# Editing a minibinder against conjugal transfer protein TraA

The target was conjugal transfer protein TraA from Alphaproteobacteria.

Target sequence: MRELTDSRKAFEEVRPFGWRDAEAAYAKNPALPAEAASGRVQRAITALQLETEIRTDRADLGKRADRFIDNWKKLEAKSLAQYQGSDIGGYRATRRTMGEMAYKLERDPQLKSVLANRKAALGIAMDSQRSIGRELCFKHGIDYGIGRGIGIGM

Starting binder: SKKEKIIKKLLKQDLSPKSKEAIKKLLASYFKQVAKAKKSGKSPESVKTELFGNLIIPIIAIVIPN

Predicted complex (target, then binder):
């Protein structure tokens, strides 16, 4: 049994997430305690750095997902306002931008995976069989191919 | 000892007073647990090795930049 609880509080004042990263490194590499105790600490350093990178990459991916949802909702609202205000050129341009976002999303498997758990925020059914970018286009009546046509005729 | 040499090497880093205090608390906890193991009976070499090994990664997390 490990009895480092009081030390954990002092440690976390210096490195708030470092204890969790250390626990993950131990869990994935059970031989690390014995290796570190024999003076071979390099593998422990590498394992800790990797867990820190995994955690920060996940946090960054969450921020990318938040930005996508926010941008999509803004464009959705903008297109509705343009349609209601008879700005048909703006409406079509906004829908083209939405198609481009959906197309780019389909080419980003990490972002797709995170957004697959957040379909409700995008107004999509959780049990949809279409991939997310195609479902977003389908929901809004946007031709998915419009995003692919950047630089070449649609 | 070998264990002391490893710790002294890690502590040569230019560390903040808070970081040094956190490491000192970790080391105090380790020595306390070793003393407890000795008092409650025989402490096999593997138990001492495990206690030290579990200490090292937290110390590394304090001393290396992220």
């Amino acid at each position: 049994m490990r009895e480092l609880t009081d030390s954990r509080k002092a440690f976390e004042e210096v490195r708030p997430f470092g204890w969790r990263d250390a626990e993950a490194a131990y869990a994935k590499n059970p031989a690390l305690p014995a290796e570190a105790a024999s003076g071979r600490v390099q593998r422990a350093i590498t394992a800790l750095q990797l867990e820190t990178e995994i955690r920060t990459d996940r946090a960054d991916l969450g921020k990318r997902a938040d930005r996508f949802i926010d941008n999509w909702k803004k464009l959705e609202a903008k297109s509705l306002a343009q349609y209601q205000g008879s700005d048909i050129g703006g409406y079509r341009a906004t829908r083209r931008t939405m198609g481009e976002m959906a197309y780019k999303l389909e080419r980003d498997p990490q972002l797709k995976s995170v957004l697959a758990n957040r379909k409700a925020a995008l107004g999509i059914a959780m049990d949809s069989q279409r991939s997310i970018g195609r479902e977003l286009c389908f929901k809004h009546g946007i031709d998915y191919g419009i995003g692919r046509g950047i630089g070449i005729g649609m | 000892s070998k264990k002391e040499k490893i710790i002294k090497k890690l502590l040569k880093q230019d560390l903040s007073p808070k970081s040094k205090e956190a490491i000192k608390k970790l080391l105090a906890s380790y020595f306390k647990q070793v003393a407890k193991a000795k008092k409650s009976g025989k402490s096999p070499e593997s138990v001492k090795t495990e206690l030290f090994g579990n200490l090292i990664i937290p110390i590394i997390a304090i001393v290396i930049p992220n």

Every structure and every effect on binding described here was a computational prediction, not a measurement.

## Trial 1: Ala22Met

Binder Ala22, in helix 2, had no assignable partners because the starting design could not be placed reliably on the target. Following Ala22Met, the binder was predicted to bind about as strongly as before. The longer side chain left the placement uncertain, and alanine stayed.

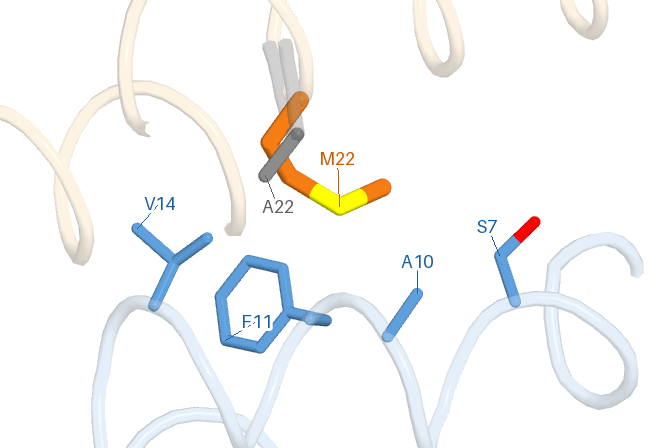
Ala22Met with target Ser7, Ala10, Phe11 and Val14, showing the old side chain in gray, the new one in orange and target residues in blue. The close-ups each come from a single predicted structure, whose polar contacts are dashed; only those that persist from model to model count as bonds in the text.

## Trial 2: Asn54Met

Binder Asn54, in helix 3, also lacked known partners. Asn54Met left predicted binding roughly flat against the best design so far. Met54 made a backbone hydrogen bond with target Tyr26, but this brought no clear advantage, and the edit was dropped.

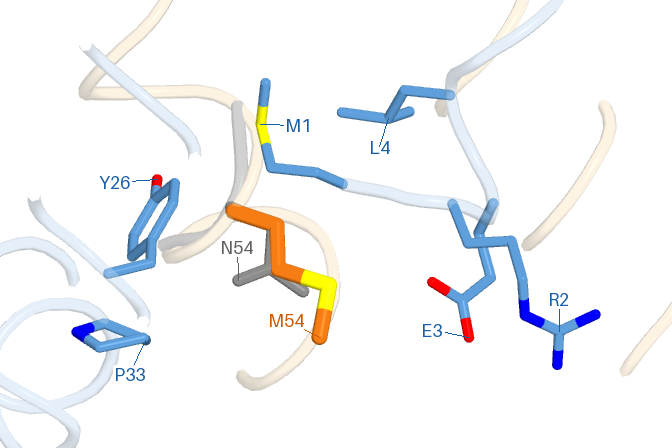
Asn54Met with target Leu4, Tyr26 and Pro33.

## Trial 3: Gly53Leu

Leucine replaced binder Gly53, a helix 3 residue with unresolved contacts. The variant was predicted to associate less readily than the best design so far. Added bulk may have caused crowding, though the modelled complex was too uncertain to show it.

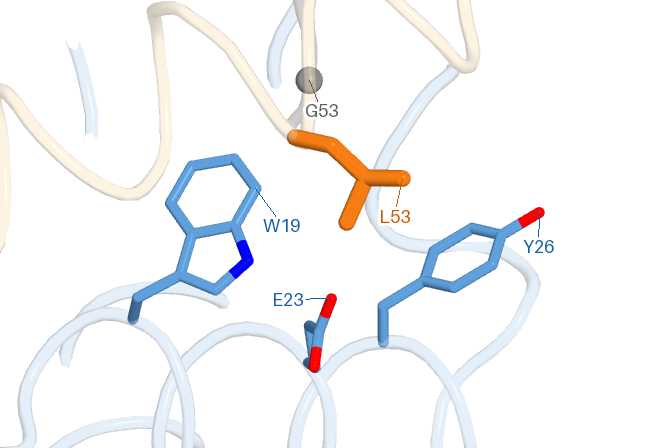
Gly53Leu with target Trp19, Glu23 and Tyr26, the old binder superimposed on the new pose.

## Trial 4: Ile60Gln

Binder Ile60, in helix 3, had no established partners. Following Ile60Gln, the binder was predicted to bind more weakly. Its placement remained unclear, but swapping a hydrocarbon for a polar amide may have removed useful hydrophobic surface.

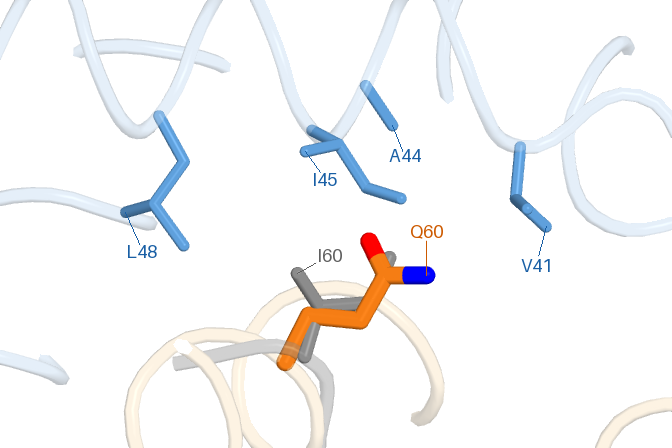
Ile60Gln with target Val41, Ala44, Ile45 and Leu48.

## Trial 5: Pro65Ala

Pro65 lay in the binder's C-terminal loop, its contacts unknown. Pro65Ala lowered predicted binding relative to the best design so far. No dependable arrangement emerged. Proline restricts the backbone, so alanine may have loosened the loop.

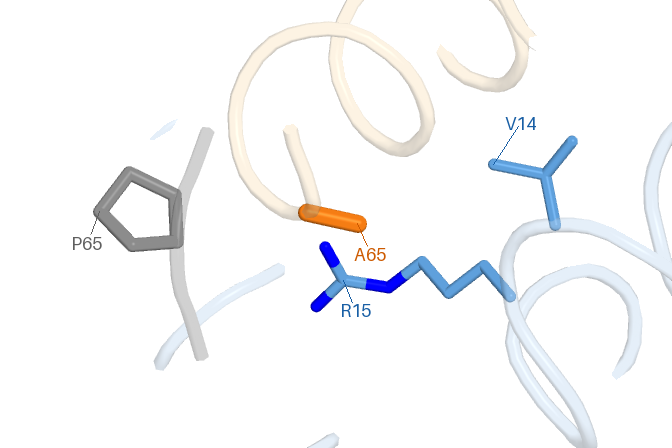
Pro65Ala with target Val14 and Arg15.

## Trial 6: Ile56Glu

Glutamate replaced binder Ile56, whose contacts from helix 3 were undetermined. The variant was expected to associate less readily than the best design so far. Its docking stayed uncertain, although burying a charge in place of a hydrophobic group could have been costly.

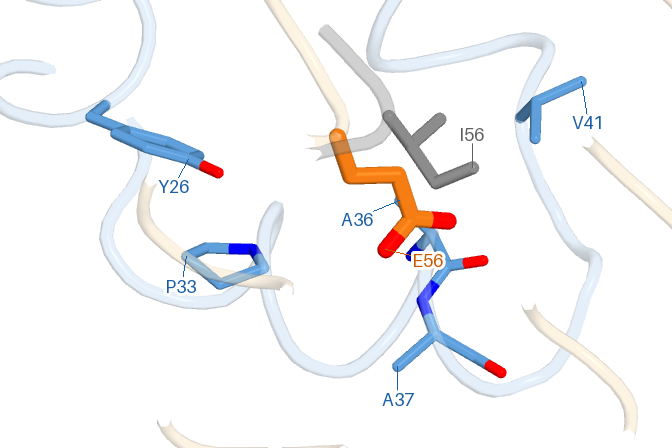
Ile56Glu with target Pro33, Ala36, Ala37 and Val41.

## Trial 7: Ala22Phe

Binder Ala22, still without defined partners, received an aromatic ring. Following Ala22Phe, the binder was predicted to bind more weakly. No contacts could be trusted, but the rigid ring may have been harder to accommodate than flexible methionine.

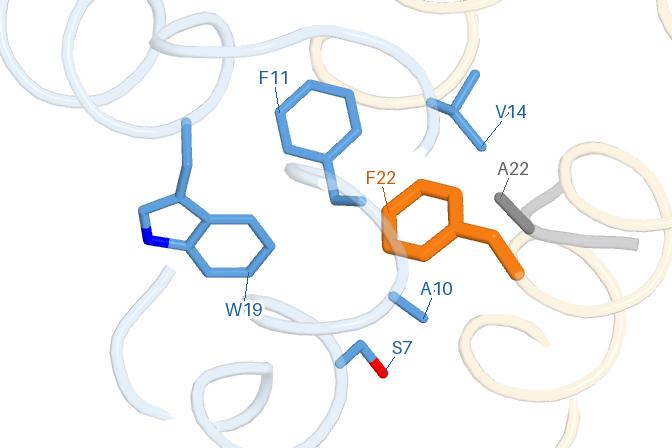
Ala22Phe with target Ala10, Phe11, Val14 and Trp19.

## Trial 8: Asn66Lys

Asn66, the binder's last residue, had no assignable contacts. Asn66Lys left predicted binding about level with the best design so far. The added positive charge did not settle the binder's position and was not kept.

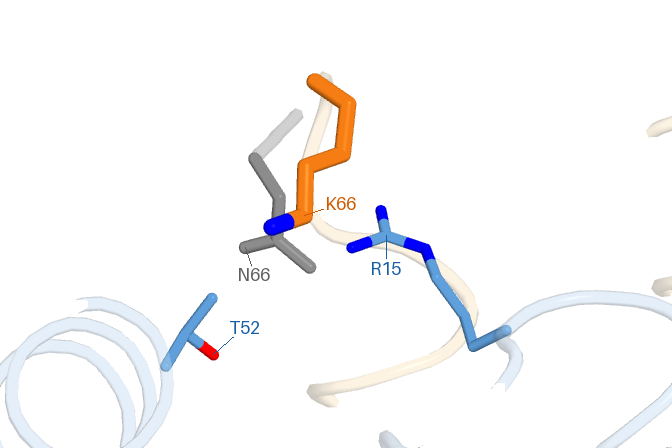
Asn66Lys with target Arg15 and Thr52.

## Trial 9: Asn54Trp

Tryptophan replaced binder Asn54, whose partners remained unknown. The variant was predicted to associate about as readily as the best design so far. Its placement was unreliable, and as with methionine, a larger, more hydrophobic side chain seemed to offer this design little.

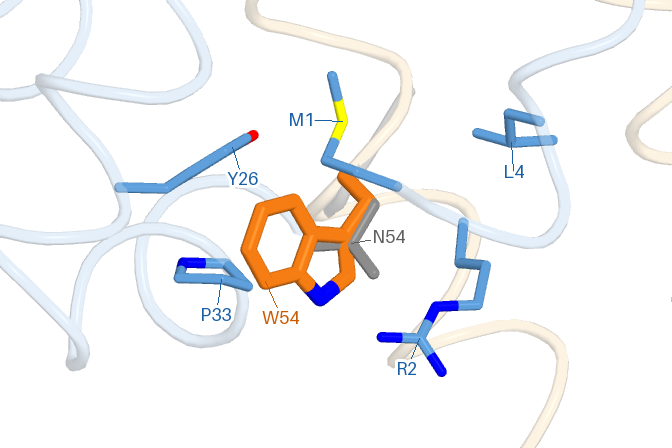
Asn54Trp with target Leu4, Tyr26 and Pro33.

## Trial 10: Ile57Trp

Binder Ile57 sat in helix 3 with unresolved contacts. Following Ile57Trp, the binder was predicted to bind more weakly. The complex remained poorly defined. Because both residues are hydrophobic, size or shape was the likelier problem.

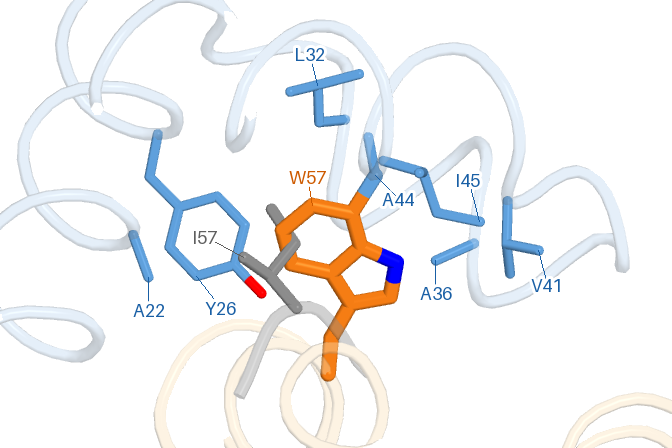
Ile57Trp with target Ala22, Tyr26, Leu32 and Ala36.

## Trial 11: Leu55Met

Binder Leu55, also in helix 3, had no known partners. Leu55Met left computed binding essentially flat. This conservative swap gave no clearer placement, and the starting sequence remained the best design so far.

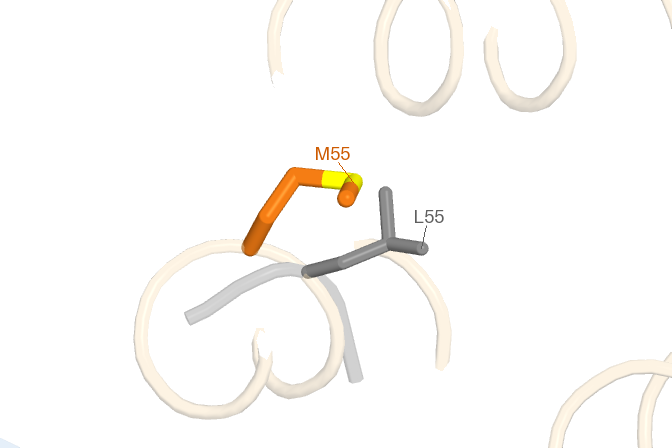
Leu55Met, with no target residue close enough to draw.

## Trial 12: Ser29Asp

Aspartate replaced binder Ser29, a helix 2 residue without established contacts. The variant was predicted to associate more readily and became the best design so far. The binder now had a credible position, with Asp29 resting against target Leu4 and hydrogen bonding to target Ser7. A carboxylate is a good acceptor for a serine hydroxyl, so this bond may have helped anchor helix 2.

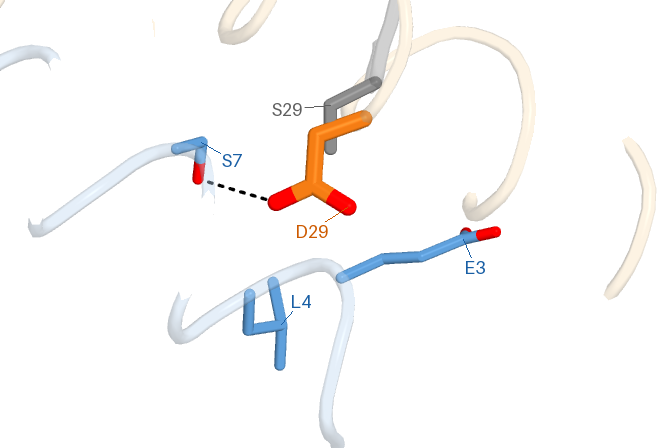
Ser29Asp with target Glu3, Leu4 and Ser7.

## Trial 13: Asn54Ile

In the design carrying Asp29, binder Asn54 made a backbone hydrogen bond with target Tyr26. Following Asn54Ile, the binder was predicted to bind more weakly. It could no longer be placed reliably, and asparagine stayed. Isoleucine branches close to the backbone, unlike methionine or tryptophan, and may have fitted this particular arrangement poorly.

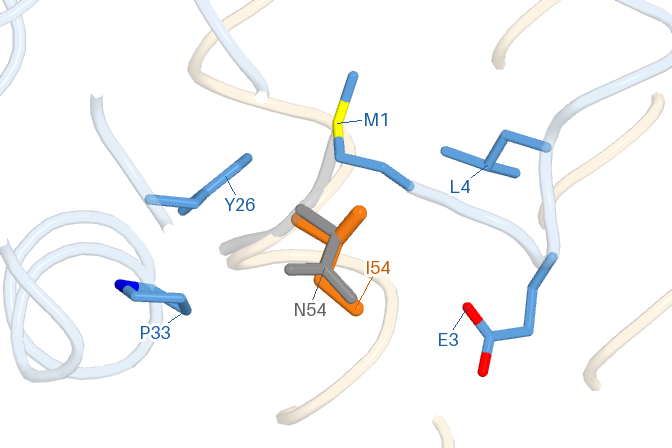
Asn54Ile with target Leu4, Tyr26 and Pro33.

## Trial 14: Ile64Met

Ile64, in the binder's terminal loop, touched target Ile45 and made a backbone hydrogen bond with target Arg15. Ile64Met left predicted binding about level with the best design so far. Met64 kept both interactions and also reached target Leu48 and Gln49, but binder Ala61 lost contact with that leucine. The gains and loss may have cancelled, and the edit was not kept.

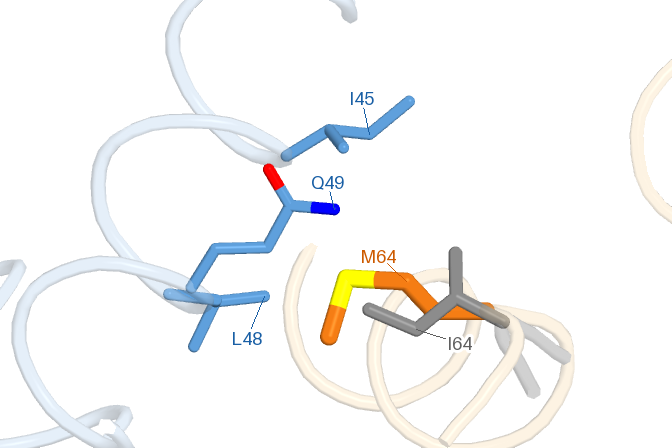
Ile64Met with target Ile45, Leu48 and Gln49.

## Trial 15: Ile64Asp

Aspartate next replaced binder Ile64, the partner of target Ile45 and Arg15. The variant was predicted to associate less readily than the best design so far. Its docking became uncertain. Since methionine was tolerated, this site probably preferred a hydrophobic side chain to a short, charged one.

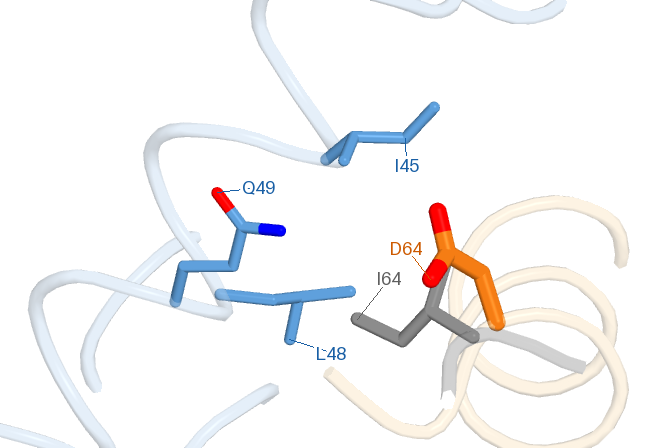
Ile64Asp with target Ile45, Leu48 and Gln49.

## Trial 16: Pro65Ala

With Asp29 present, binder Pro65 made no consistent contact with the target. Following Pro65Ala, the binder was again predicted to bind more weakly. It also lost its defined position. Direct contacts did not explain this, but proline may have shaped the loop carrying binder Ile64.

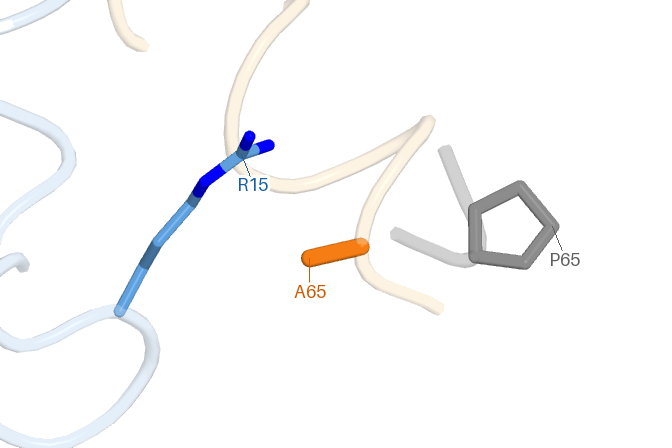
Pro65Ala with target Arg15.

## Trial 17: Pro58Phe

Binder Pro58, in helix 3, lay against target Phe11. Pro58Phe raised predicted binding far above that of the best design so far and was carried forward with Ser29Asp.

Phe58 contacted target Phe11, Trp19 and Ala22. Its ring probably filled this aromatic patch better, and removing a proline may also have regularized the helix. Neighboring contacts shifted too. Binder Glu50 gained a hydrogen bond to target Tyr26, while binder Asn54 lost its backbone bond to that residue. Binder Ile57 exchanged contacts with target Tyr26 and Leu48 for one with target Pro33.

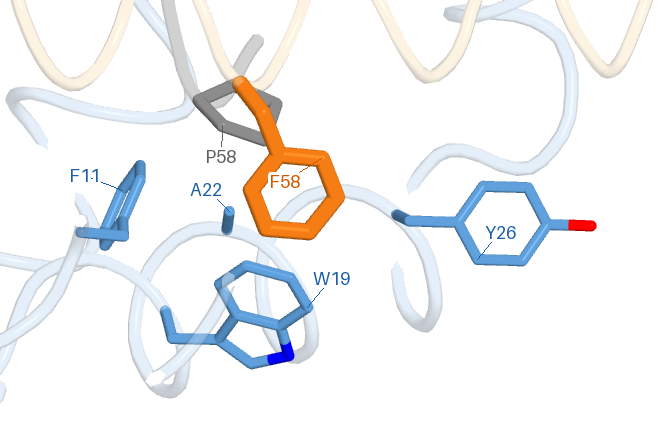
Pro58Phe with target Phe11, Trp19, Ala22 and Tyr26.

## Trial 18: Ile62Leu

Leucine replaced binder Ile62, a helix 3 residue that touched target Phe11 and made a backbone hydrogen bond with target Arg15. The variant was predicted to associate about as readily as the best design so far. Leu62 kept those interactions and added target Val14. However, binder Ala61 lost its contact with target Phe11 and its backbone bond with target Arg15, and binder Ile64 parted from target Ile45. The trade appeared even, and isoleucine stayed.

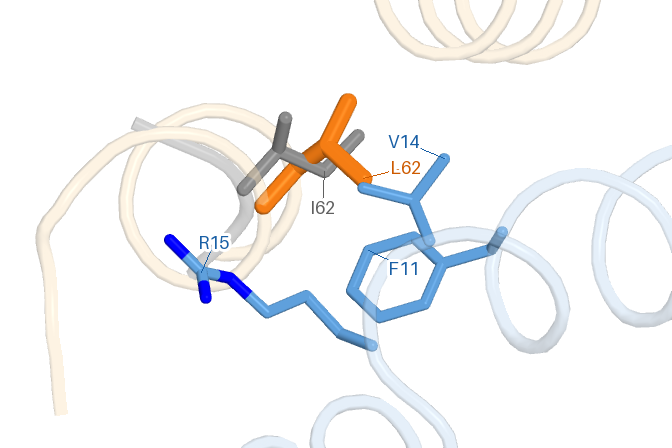
Ile62Leu with target Phe11, Val14 and Arg15.

## Trial 19: Asn54Ile

With Phe58 in place, binder Asn54 only grazed target Pro33. Following Asn54Ile, the binder was predicted to bind more strongly, and the edit was kept.

Ile54 nestled against target Tyr26 and Pro33. Binder Leu26 gained contact with target Phe11, and binder Ile57 with target Ala22 and Tyr26, although binder Glu50 lost its hydrogen bond to that tyrosine. The same edit had lowered predicted binding in trial 13, and the two backgrounds differed only by Pro58Phe. That change had already removed Asn54's backbone bond and may have positioned the helix so that isoleucine could fit.

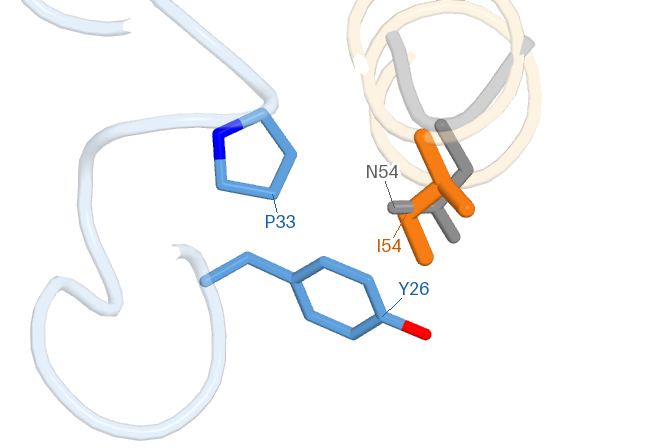
Asn54Ile with target Tyr26 and Pro33.

## The final design: Ser29Asp/Asn54Ile/Pro58Phe

The best design overall was predicted to bind far more strongly than the starting binder, with a confidently modelled interface.

Final binder: SKKEKIIKKLLKQDLSPKSKEAIKKLLADYFKQVAKAKKSGKSPESVKTELFGILIIFIIAIVIPN

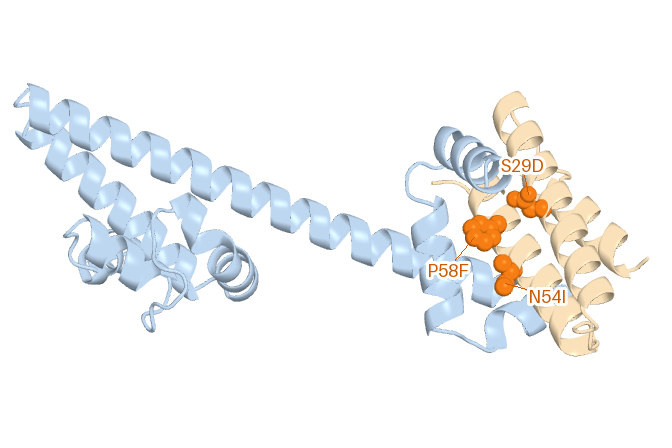
The whole final complex, with the target in pale blue, the binder in pale orange and the Ser29Asp/Asn54Ile/Pro58Phe side chains as orange spheres.

## What this target wants from a binder

The predictions favored a hydrophobic face on binder helix 3. The largest gain came from an aromatic ring at position 58, which finally lay among target Phe11, Trp19, Ala22 and Tyr26. Aliphatic side chains surrounded it. Binder Ile56 met target Ala36, binder Ile57 reached target Ala22, Tyr26, Leu32, Pro33 and Leu48, and binder Ile60 covered target Val41, Ile45 and Leu48. Isoleucine at binder position 54, against target Tyr26 and Pro33, was favored only once Phe58 was present.

Polar interactions bordered this core. Aspartate was favored at binder position 29, where it hydrogen bonded to target Ser7. Binder Ala61, Ile62 and Ile64 made backbone hydrogen bonds with target Arg15, and similar hydrophobic residues were tolerated at positions 62 and 64.

The predictions disfavored a negative charge at binder positions 56 and 64, a polar amide at 60, large rings at 22 and 57, leucine in place of Gly53, and alanine in place of Pro65. Most of those edits were tried only before the binder had a reliable placement, so their structural explanations remained tentative.